Side-chain swaps in a nanobody against a DUF2251 domain-containing protein

The target is a DUF2251 domain-containing protein from Bacillota.

Target sequence: MMTKNHESKKELNNFLIDAISPDERWLVIFEDDGETGYLYFCSYNSDNQKYKILDHLWIYNQIKPAIQECNFVNIVWSHDSTKVCLVVDGECWGILDIKIKRKLAAPRKENSIKTIERIKWDNGLTRSDGDELRTI

Starting nanobody, numbered sequentially along its chain: QVKLEESGGGLVQAGGSLRLSCAASGRTSSIFAMGWFRQTPGKERELVAAIRWNSGSTHYADSVKGRFTISRDNAKSTVYLQMNSLKPEDTAVYYCAATTYFSNDDYWGPGTQVTVSS

Predicted complex (target, then binder):
């Protein structure tokens, strides 16, 4: 009989993507570990391809359908390297704003995530854009 | 838990070309980046080229830009270094290296000799 321990699910890194900022100073990693989705914000050294995790953002715990069944999962950086978003099927599920040092996730209801409204990328988030997001 | 094996080194005349290959085995799904370093006797190992596994973004040392091209084949878990317009100063042992997500460990191949004669 399988034990009640669910650690075997956590040992599988089921979904991993990443993106380096345009200025090559920062790396963001998205991980779904088989249950929970996280964004990791990292410093990045292009000379040796190493990074150090500085912070993280909890996106979800259990989603339906699973992340592997989504059509499009990308990490998108603003052109000026000040903002980065997890985009899932055209919707922003989490934002890191490096300039104002904020991290924001879409609100959860049950096992689903509400969408964050589309964010302008040209010059970073404005103060009014941030009024719709919660601070973590 | 990633093993790396280089191939394709050898002796070539200046101006010639070589293509190095590095096959990865083991838990290759965890690879973040792969690349090539080189070392000559008495000097520190230096980065030549690197490629990010999932995005395909590349990085080159200034001394090889325009002459070397790094590429990958994710299905074969293999990275390639196409070396063109070789110079005697490119003579070195070339090492394949890999880094993985969430790990401090680097993985290295045993190295392959490249010798460029004048």
């Amino acid at each position: 009989m399988m034990t009640k321990n669910h650690e075997s699910k956590k040992e599988l890194n089921n979904f991993l993507i990443d993106a380096i900022s345009p200025d090559e100073r920062w790396l963001v990693i998205f991980e779904d570990d088989g249950e929970t989705g996280y964004l990791y914000f990292c410093s990045y050294n292009s000379d040796n391809q190493k990074y150090k995790i500085l912070d993280h953002l909890w996106i979800y715990n259990q989603i339906k359908p699973a992340i592997q069944e989504c059509n499009f999962v990308n990490i998108v950086w603003s052109h000026d390297s000040t903002k980065v978003c997890l985009v899932v099927d055209g919707e922003c599920w989490g934002i890191l704003d490096i300039k104002i040092k904020r991290k924001l996730a879409a609100p959860r209801k049950e096992n689903s995530i509400k969408t964050i409204e589309r964010i302008k990328w040209d010059n970073g988030l404005t103060r009014s854009d941030g009024d719709e997001l919660r601070t973590i | 838990q990633v093993k790396l094996e280089e191939s394709g080194g050898g002796l070539v005349q200046a101006g010639g070309s070589l293509r190095l290959s590095c096959a990865a085995s083991g838990r290759t799904s965890s690879i973040f980046a792969m690349g090539w370093f080189r070392q000559t006797p008495g000097k520190e190992r230096e980065l030549v080229a690197a490629i990010r596994w999932n995005s395909g973004s590349t990085h080159y040392a200034d001394s090889v830009k325009g002459r070397f091209t790094i590429s990958r084949d994710n299905a074969k878990s293999t990275v390639y270094l196409q070396m063109n317009s070789l110079k005697p100063e490119d003579t070195a042992v070339y090492y394949c290296a890999a880094t993985t997500y969430f790990s401090n460990d680097d993985y290295w191949g045993p190295g392959t000799q490249v010798t460029v004669s004048s």

Every structure and effect on binding described here is a computed best guess, and none has been measured.

1. With glycine in place of Ser29 in CDR1, the complex is predicted to stay about as stable as before. The serine makes no lasting contact, and the glycine only grazes target Leu16, so there seems little to gain or lose. The starting nanobody remains the template, the best design so far, on which each new variant is built.

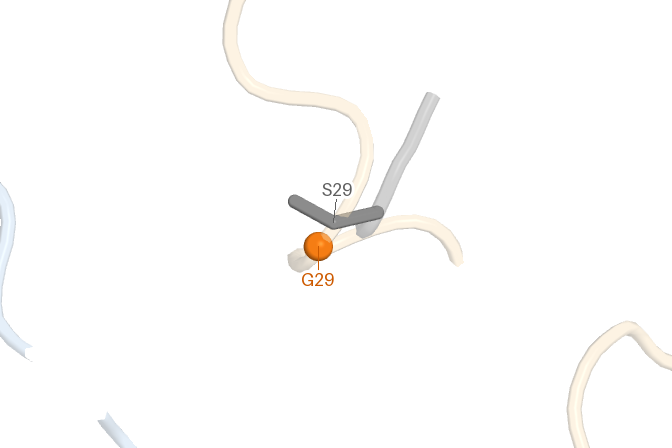
Glycine in place of Ser29, with no target residue near enough to draw; close-ups show old side chains in gray, new ones in orange and target residues in blue. Dashes in these pictures mark polar contacts in a single prediction; a bond that most other predictions lack is treated as absent in the text.

2. Lysine in place of Ala50, isoleucine in place of Arg52 and phenylalanine in place of Tyr101, when put into the template, shift predicted binding unfavorably. In CDR2, Ala50 rests against target Gln49, while Arg52 lies on target Ile20 and forms a salt bridge with target Asp18. Tyr101 in CDR3 hydrogen-bonds to the same aspartate. Removing both of these polar partners may be costly, but the variant cannot be placed reliably on the target, and no single swap can be blamed.

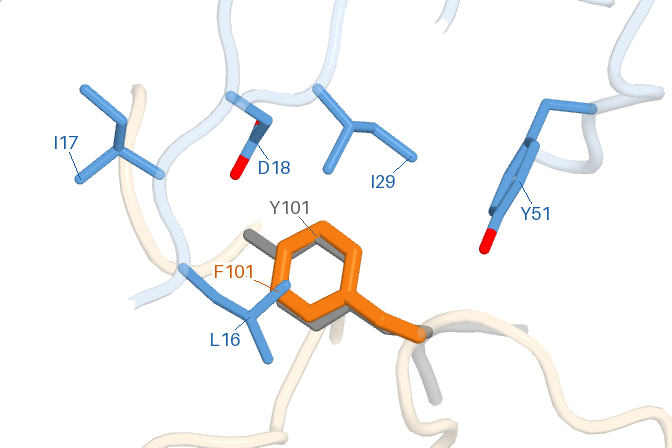
Phenylalanine in place of Tyr101, with target Leu16, Ile17, Asp18, Ile29 and Tyr51.

3. The variant assessed here has tyrosine in place of Arg27, tryptophan in place of Phe32 and isoleucine in place of Tyr101, and its predicted binding is far weaker than the template's. In CDR1, Arg27 only brushes target Glu11, whereas Phe32 nestles among target Asp18, Leu27, Tyr44 and Tyr51. Tryptophan may be too bulky there, and isoleucine may fit the Tyr101 site poorly, though there is no dependable model of the complex to check either idea.

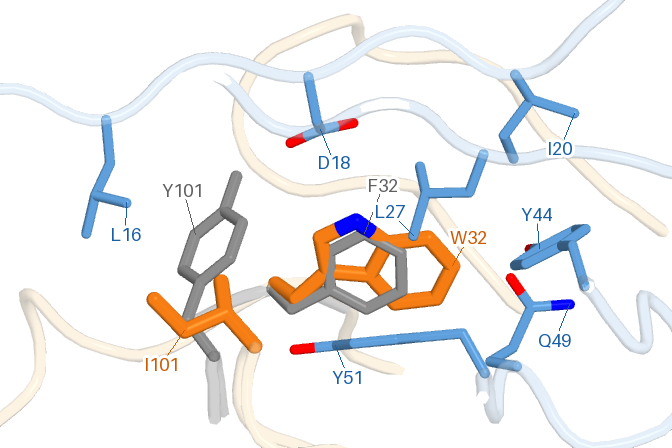
Tryptophan in place of Phe32 and isoleucine in place of Tyr101, overlaid on the template's pose near target Leu16, Asp18, Leu27, Tyr44 and Tyr51.

4. Owing to leucine in place of Phe102, the modelled complex weakens. This CDR3 ring contacts target Leu16, Ile29, Glu31, Tyr40 and Ile53, and the residue makes a backbone hydrogen bond to target Tyr51. Where the leucine would sit is uncertain. Since it is also hydrophobic, the loss suggests that the size and flat shape of the ring matter.

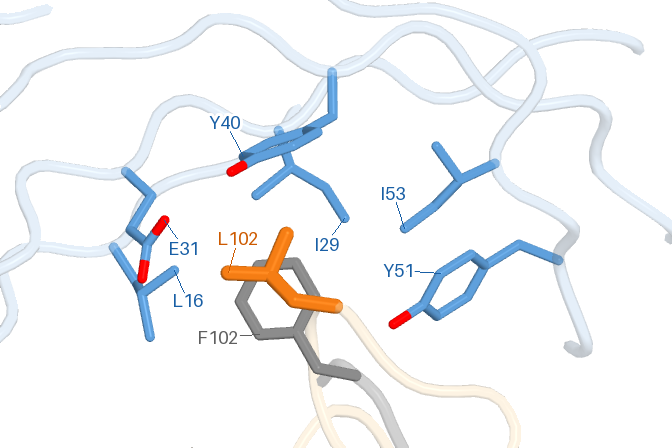
Leucine in place of Phe102, with target Leu16, Ile29, Glu31, Tyr40, Tyr51 and Ile53.

5. Phenylalanine in place of Thr99, when put into the template's CDR3, shifts predicted binding very favorably. Threonine hardly reaches target Gln49, whereas phenylalanine lies against both target Gln49 and Lys50. These residues have polar tips but carry methylene groups that a ring can cover, which probably explains the gain. This variant becomes the template.

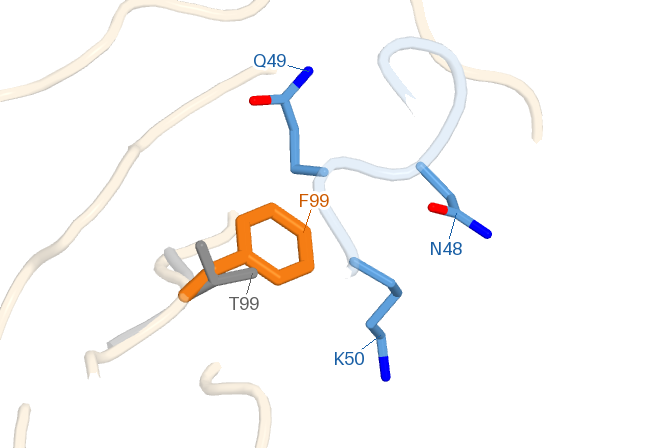
Phenylalanine in place of Thr99, with target Asn48, Gln49 and Lys50.

6. This variant carries tryptophan in place of Phe32, tyrosine in place of Phe102 and valine in place of Asn104, and its computed binding is far weaker than the template's. Asn104 in CDR3 only skims target Lys50, but both phenylalanines are well surrounded by target residues. Enlarging one ring and adding a hydroxyl to the other could crowd these sites. No trustworthy bound arrangement emerges, so the cause stays open.

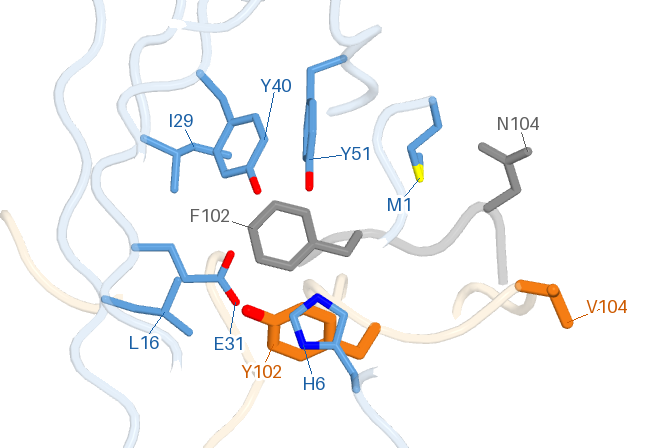
Tyrosine in place of Phe102 and valine in place of Asn104, overlaid on the template's pose near target Leu16, Ile29, Glu31, Tyr40 and Tyr51.

7. Owing to methionine in place of Phe32, tyrosine in place of His59 and leucine in place of Phe99, the complex is predicted to weaken greatly. Methionine keeps target Leu27 and Tyr51 but gives up Asp18 and Tyr44. Position 59 in CDR2 loses target Ser46, and position 99 loses target Gln49 and Lys50. The nanobody shifts, bringing its Asn54 onto target Ile17 while its Leu47 and Ala50 leave target Asp47 and Gln49. The damage seems spread across several sites.

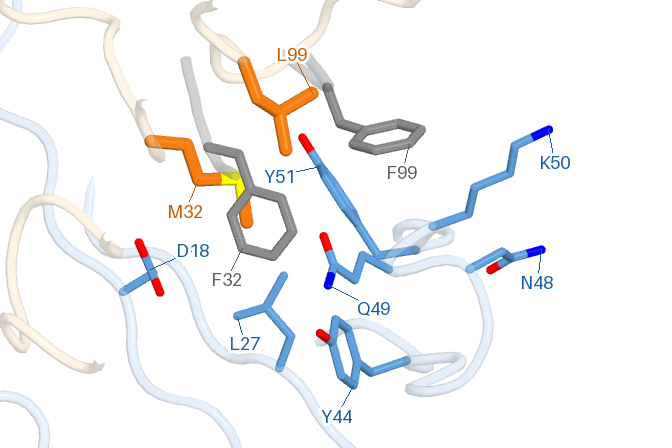
Methionine in place of Phe32 and leucine in place of Phe99, with target Asp18, Leu27, Tyr44, Gln49, Lys50 and Tyr51.

8. Threonine in place of Phe99, valine in place of Thr100 and aspartate in place of Ser103, introduced together into CDR3, shift expected binding unfavorably. Position 100 stays in faint contact with target Tyr51, and position 103 has no stable partner either way. The restored threonine loses target Gln49 and Lys50, and the nanobody's Leu47 and His59 also lose contacts. Given variant 5, removing the ring is a likely contributor.

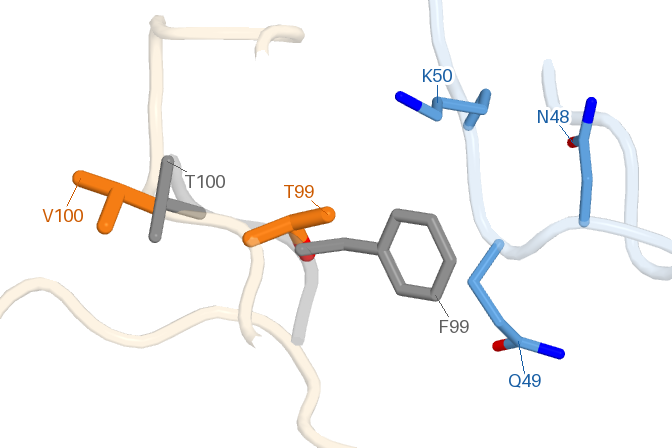
Threonine in place of Phe99 and valine in place of Thr100, with target Asn48, Gln49 and Lys50.

9. It is the variant with glutamate in place of Tyr101 that is assessed here, and its predicted binding is far weaker than the template's. Tyrosine covers target Leu16 and Ile29 while hydrogen-bonding to target Asp18. The variant has no well-defined placement, but glutamate would presumably bring a negative charge onto a hydrophobic patch and next to another acid.

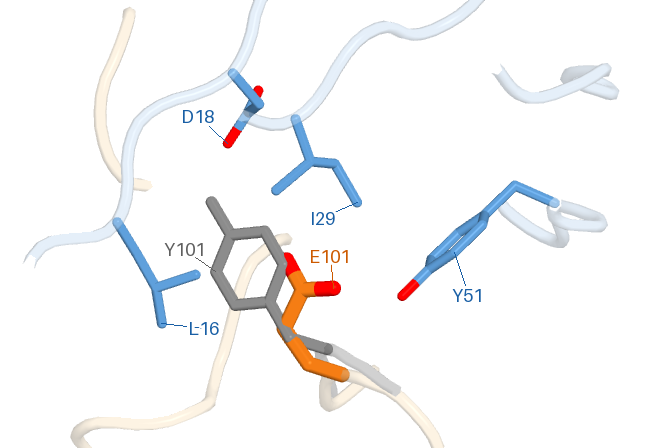
Glutamate in place of Tyr101, overlaid on the template's pose with target Leu16, Asp18, Ile29 and Tyr51.

10. Owing to arginine in place of Tyr101, the modelled complex weakens sharply. A positive charge might seem a natural partner for target Asp18, yet no convincing bound structure results. With both charges faring badly, the likelier need at this position is nonpolar contact with target Leu16 and Ile29.

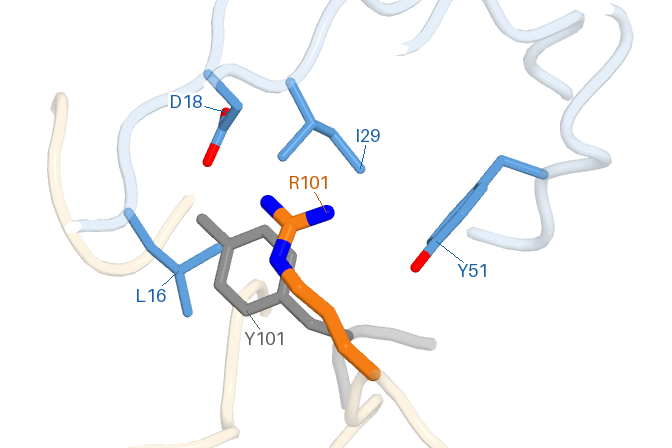
Arginine in place of Tyr101, overlaid on the template's pose with target Leu16, Asp18, Ile29 and Tyr51.

11. Serine in place of Asn54, when put into the template's CDR2, shifts computed binding unfavorably. Asparagine lightly touches target Leu16 and Asp18, and the shorter serine keeps only the touch on Asp18. Elsewhere, the nanobody's Phe99 loses target Lys50, although its Arg27 also moves clear of the like-charged target Lys10. These small changes do not clearly explain the result.

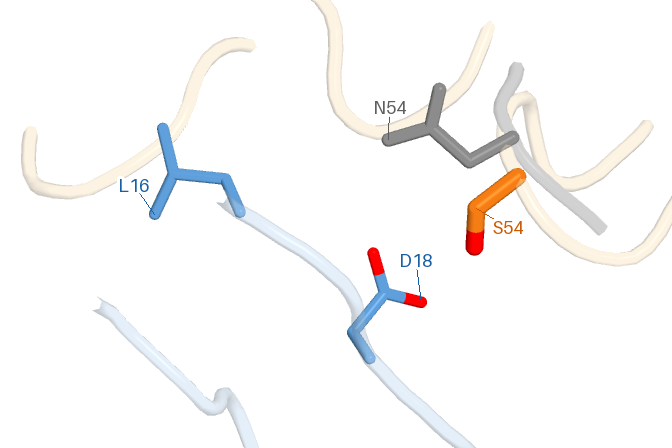
Serine in place of Asn54, with target Leu16 and Asp18.

12. Here the variant has aspartate in place of Asn54, leucine in place of Tyr101 and leucine in place of Asp106, and its expected binding is far weaker than the template's. The swaps put an acid near target Asp18, remove the tyrosine's hydrogen bond to that residue, and rule out the salt bridge from Asp106 in CDR3 to target Lys50. Any of these could contribute, and the variant's position is too uncertain to separate them.

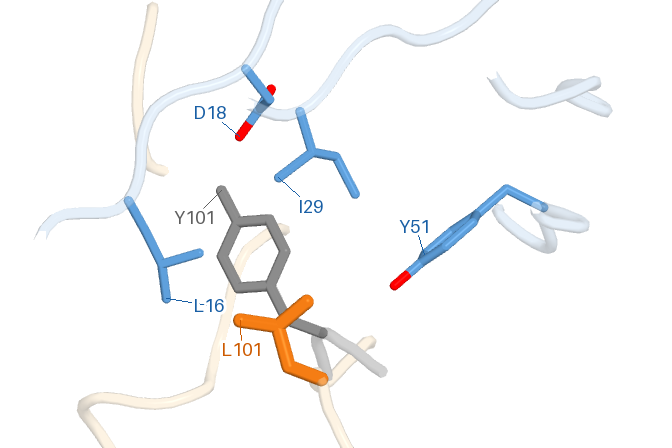
Leucine in place of Tyr101, overlaid on the template's pose with target Leu16, Asp18, Ile29 and Tyr51.

13. Owing to phenylalanine in place of Arg52, the complex is predicted to become much weaker. The ring keeps the arginine's contact with target Ile20 and adds target Tyr44, but the nanobody's Phe32 loses target Asp18, Leu27 and Tyr44. The new ring appears to gain its contact at a neighbor's expense. It also cannot form the salt bridge to target Asp18 seen in the starting design.

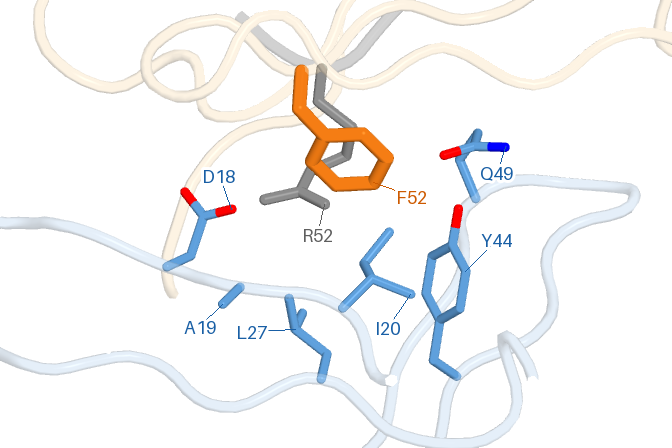
Phenylalanine in place of Arg52, with target Asp18, Ile20, Leu27, Tyr44 and Gln49.

14. Arginine in place of Ser30, serine in place of Asn54 and leucine in place of Tyr101, when put into the template, shift predicted binding favorably. Ser30 in CDR1 has no regular partner, whereas arginine reaches target Leu16 and forms a salt bridge with target Glu31. Ser54 settles on target Ile17, and Leu101 keeps target Leu16 and Ile29 while trading Asp18 for Glu31 and Tyr40. The nanobody repositions: its Ser29 hydrogen-bonds to target Asn14, its Phe32 exchanges target Tyr44 for Ile29, and its His59 leaves target Ser46. Ser54 and Leu101 both appear in earlier losing variants, so their value probably depends on context. All three swaps enter the template.

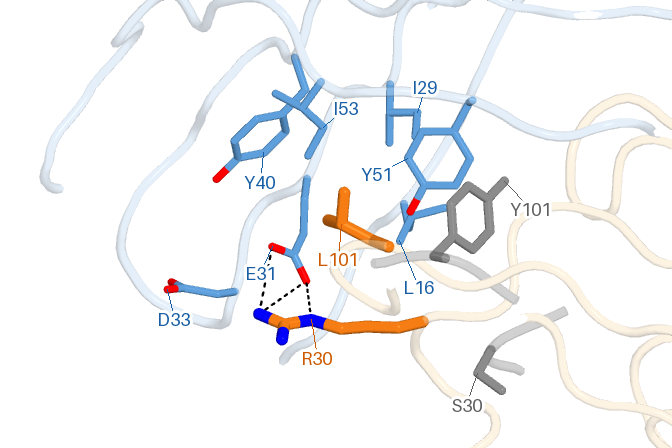
Leucine in place of Tyr101 and arginine in place of Ser30, with target Leu16, Ile29, Glu31 and Tyr40.

15. It is the variant with valine in place of Thr100 that is assessed here, and its modelled binding is weaker than the template's. Thr100 now makes a backbone hydrogen bond to target Tyr51, which valine scarcely contacts. The nanobody moves, gaining contacts that include a salt bridge from its Arg52 to target Glu24, while its Ser29 loses target Asn14 and its Phe32 loses target Asp18. Valine has a methyl where threonine has a hydroxyl, so the backbone bond may be lost indirectly, through a change in how the loop sits.

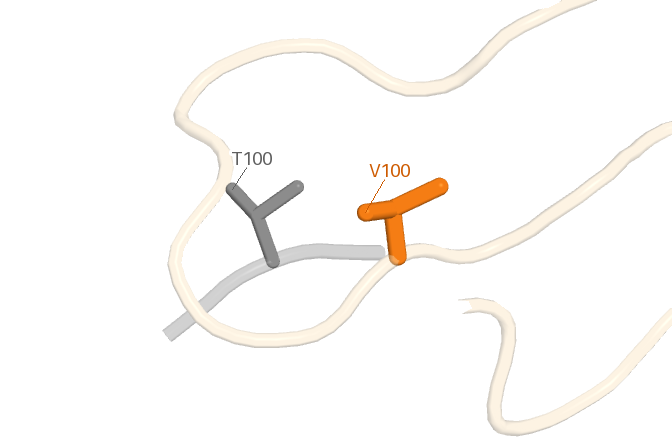
Valine in place of Thr100, with no target residue near enough to draw.

16. Owing to leucine in place of Phe32, the complex is predicted to strengthen. Leucine keeps target Ile29 and Tyr51, releases target Asp18 and Leu27, and picks up target Leu16. Meanwhile the nanobody's Ser29 loses target Asn14 and its Arg30 loses target Leu16. A compact aliphatic side chain may suit this hydrophobic patch in the repositioned complex, though the contacts explain the gain only in part. The swap is kept.

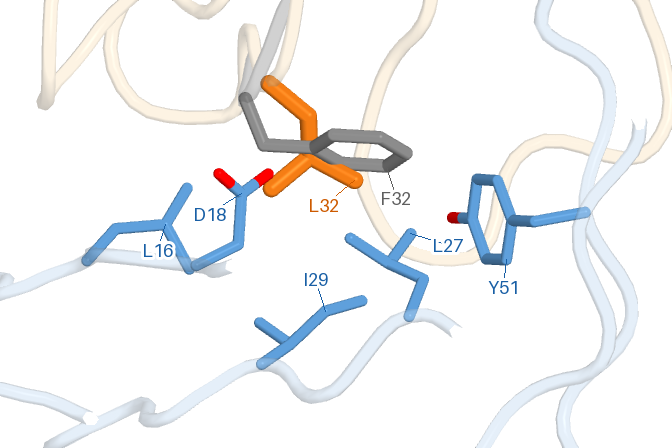
Leucine in place of Phe32, with target Leu16, Asp18, Leu27, Ile29 and Tyr51.

The best design overall is variant 16, which carries Arg30, Leu32, Ser54, Phe99 and Leu101. Its interface is modelled with confidence, and its predicted binding is far better than the starting nanobody's.

Final sequence: QVKLEESGGGLVQAGGSLRLSCAASGRTSRILAMGWFRQTPGKERELVAAIRWSSGSTHYADSVKGRFTISRDNAKSTVYLQMNSLKPEDTAVYYCAAFTLFSNDDYWGPGTQVTVSS

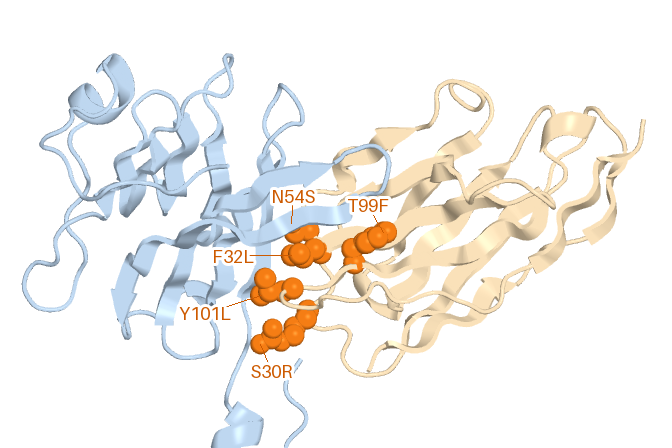
The whole final complex, with the target in pale blue, the nanobody in pale orange and side chains that differ from the start as orange spheres.

Against this target, the predictions favor hydrophobic cover for the strand surface formed by its Leu16, Ile29, Tyr40, Tyr51 and Ile53. The nanobody supplies this with Leu32, Leu101 and Phe102, the two leucines being supported only alongside Arg30 and Ser54. Phenylalanine is also favored at nanobody position 99, against target Gln49, and threonine at 100, which joins Phe102 in making backbone hydrogen bonds to target Tyr51.

Around this core, the favored design pairs Arg52 with target Asp18 and Asp106 with target Lys50 in salt bridges, and its Ser54 hydrogen-bonds to the backbone of target Asp18. Its Phe37, Leu47 and Ala50 rest on target Asn48, Asp47 and Gln49, respectively.

Single swaps in the nanobody argue against a charge at 101, phenylalanine at 52, leucine at 102 and valine at 100. Tryptophan at 32 and removal of Asp106 also look risky, though they appear only in combinations. These preferences can depend on how the nanobody sits, so a swap that is disfavored alone, like serine at 54, may still belong in a design with better predicted binding.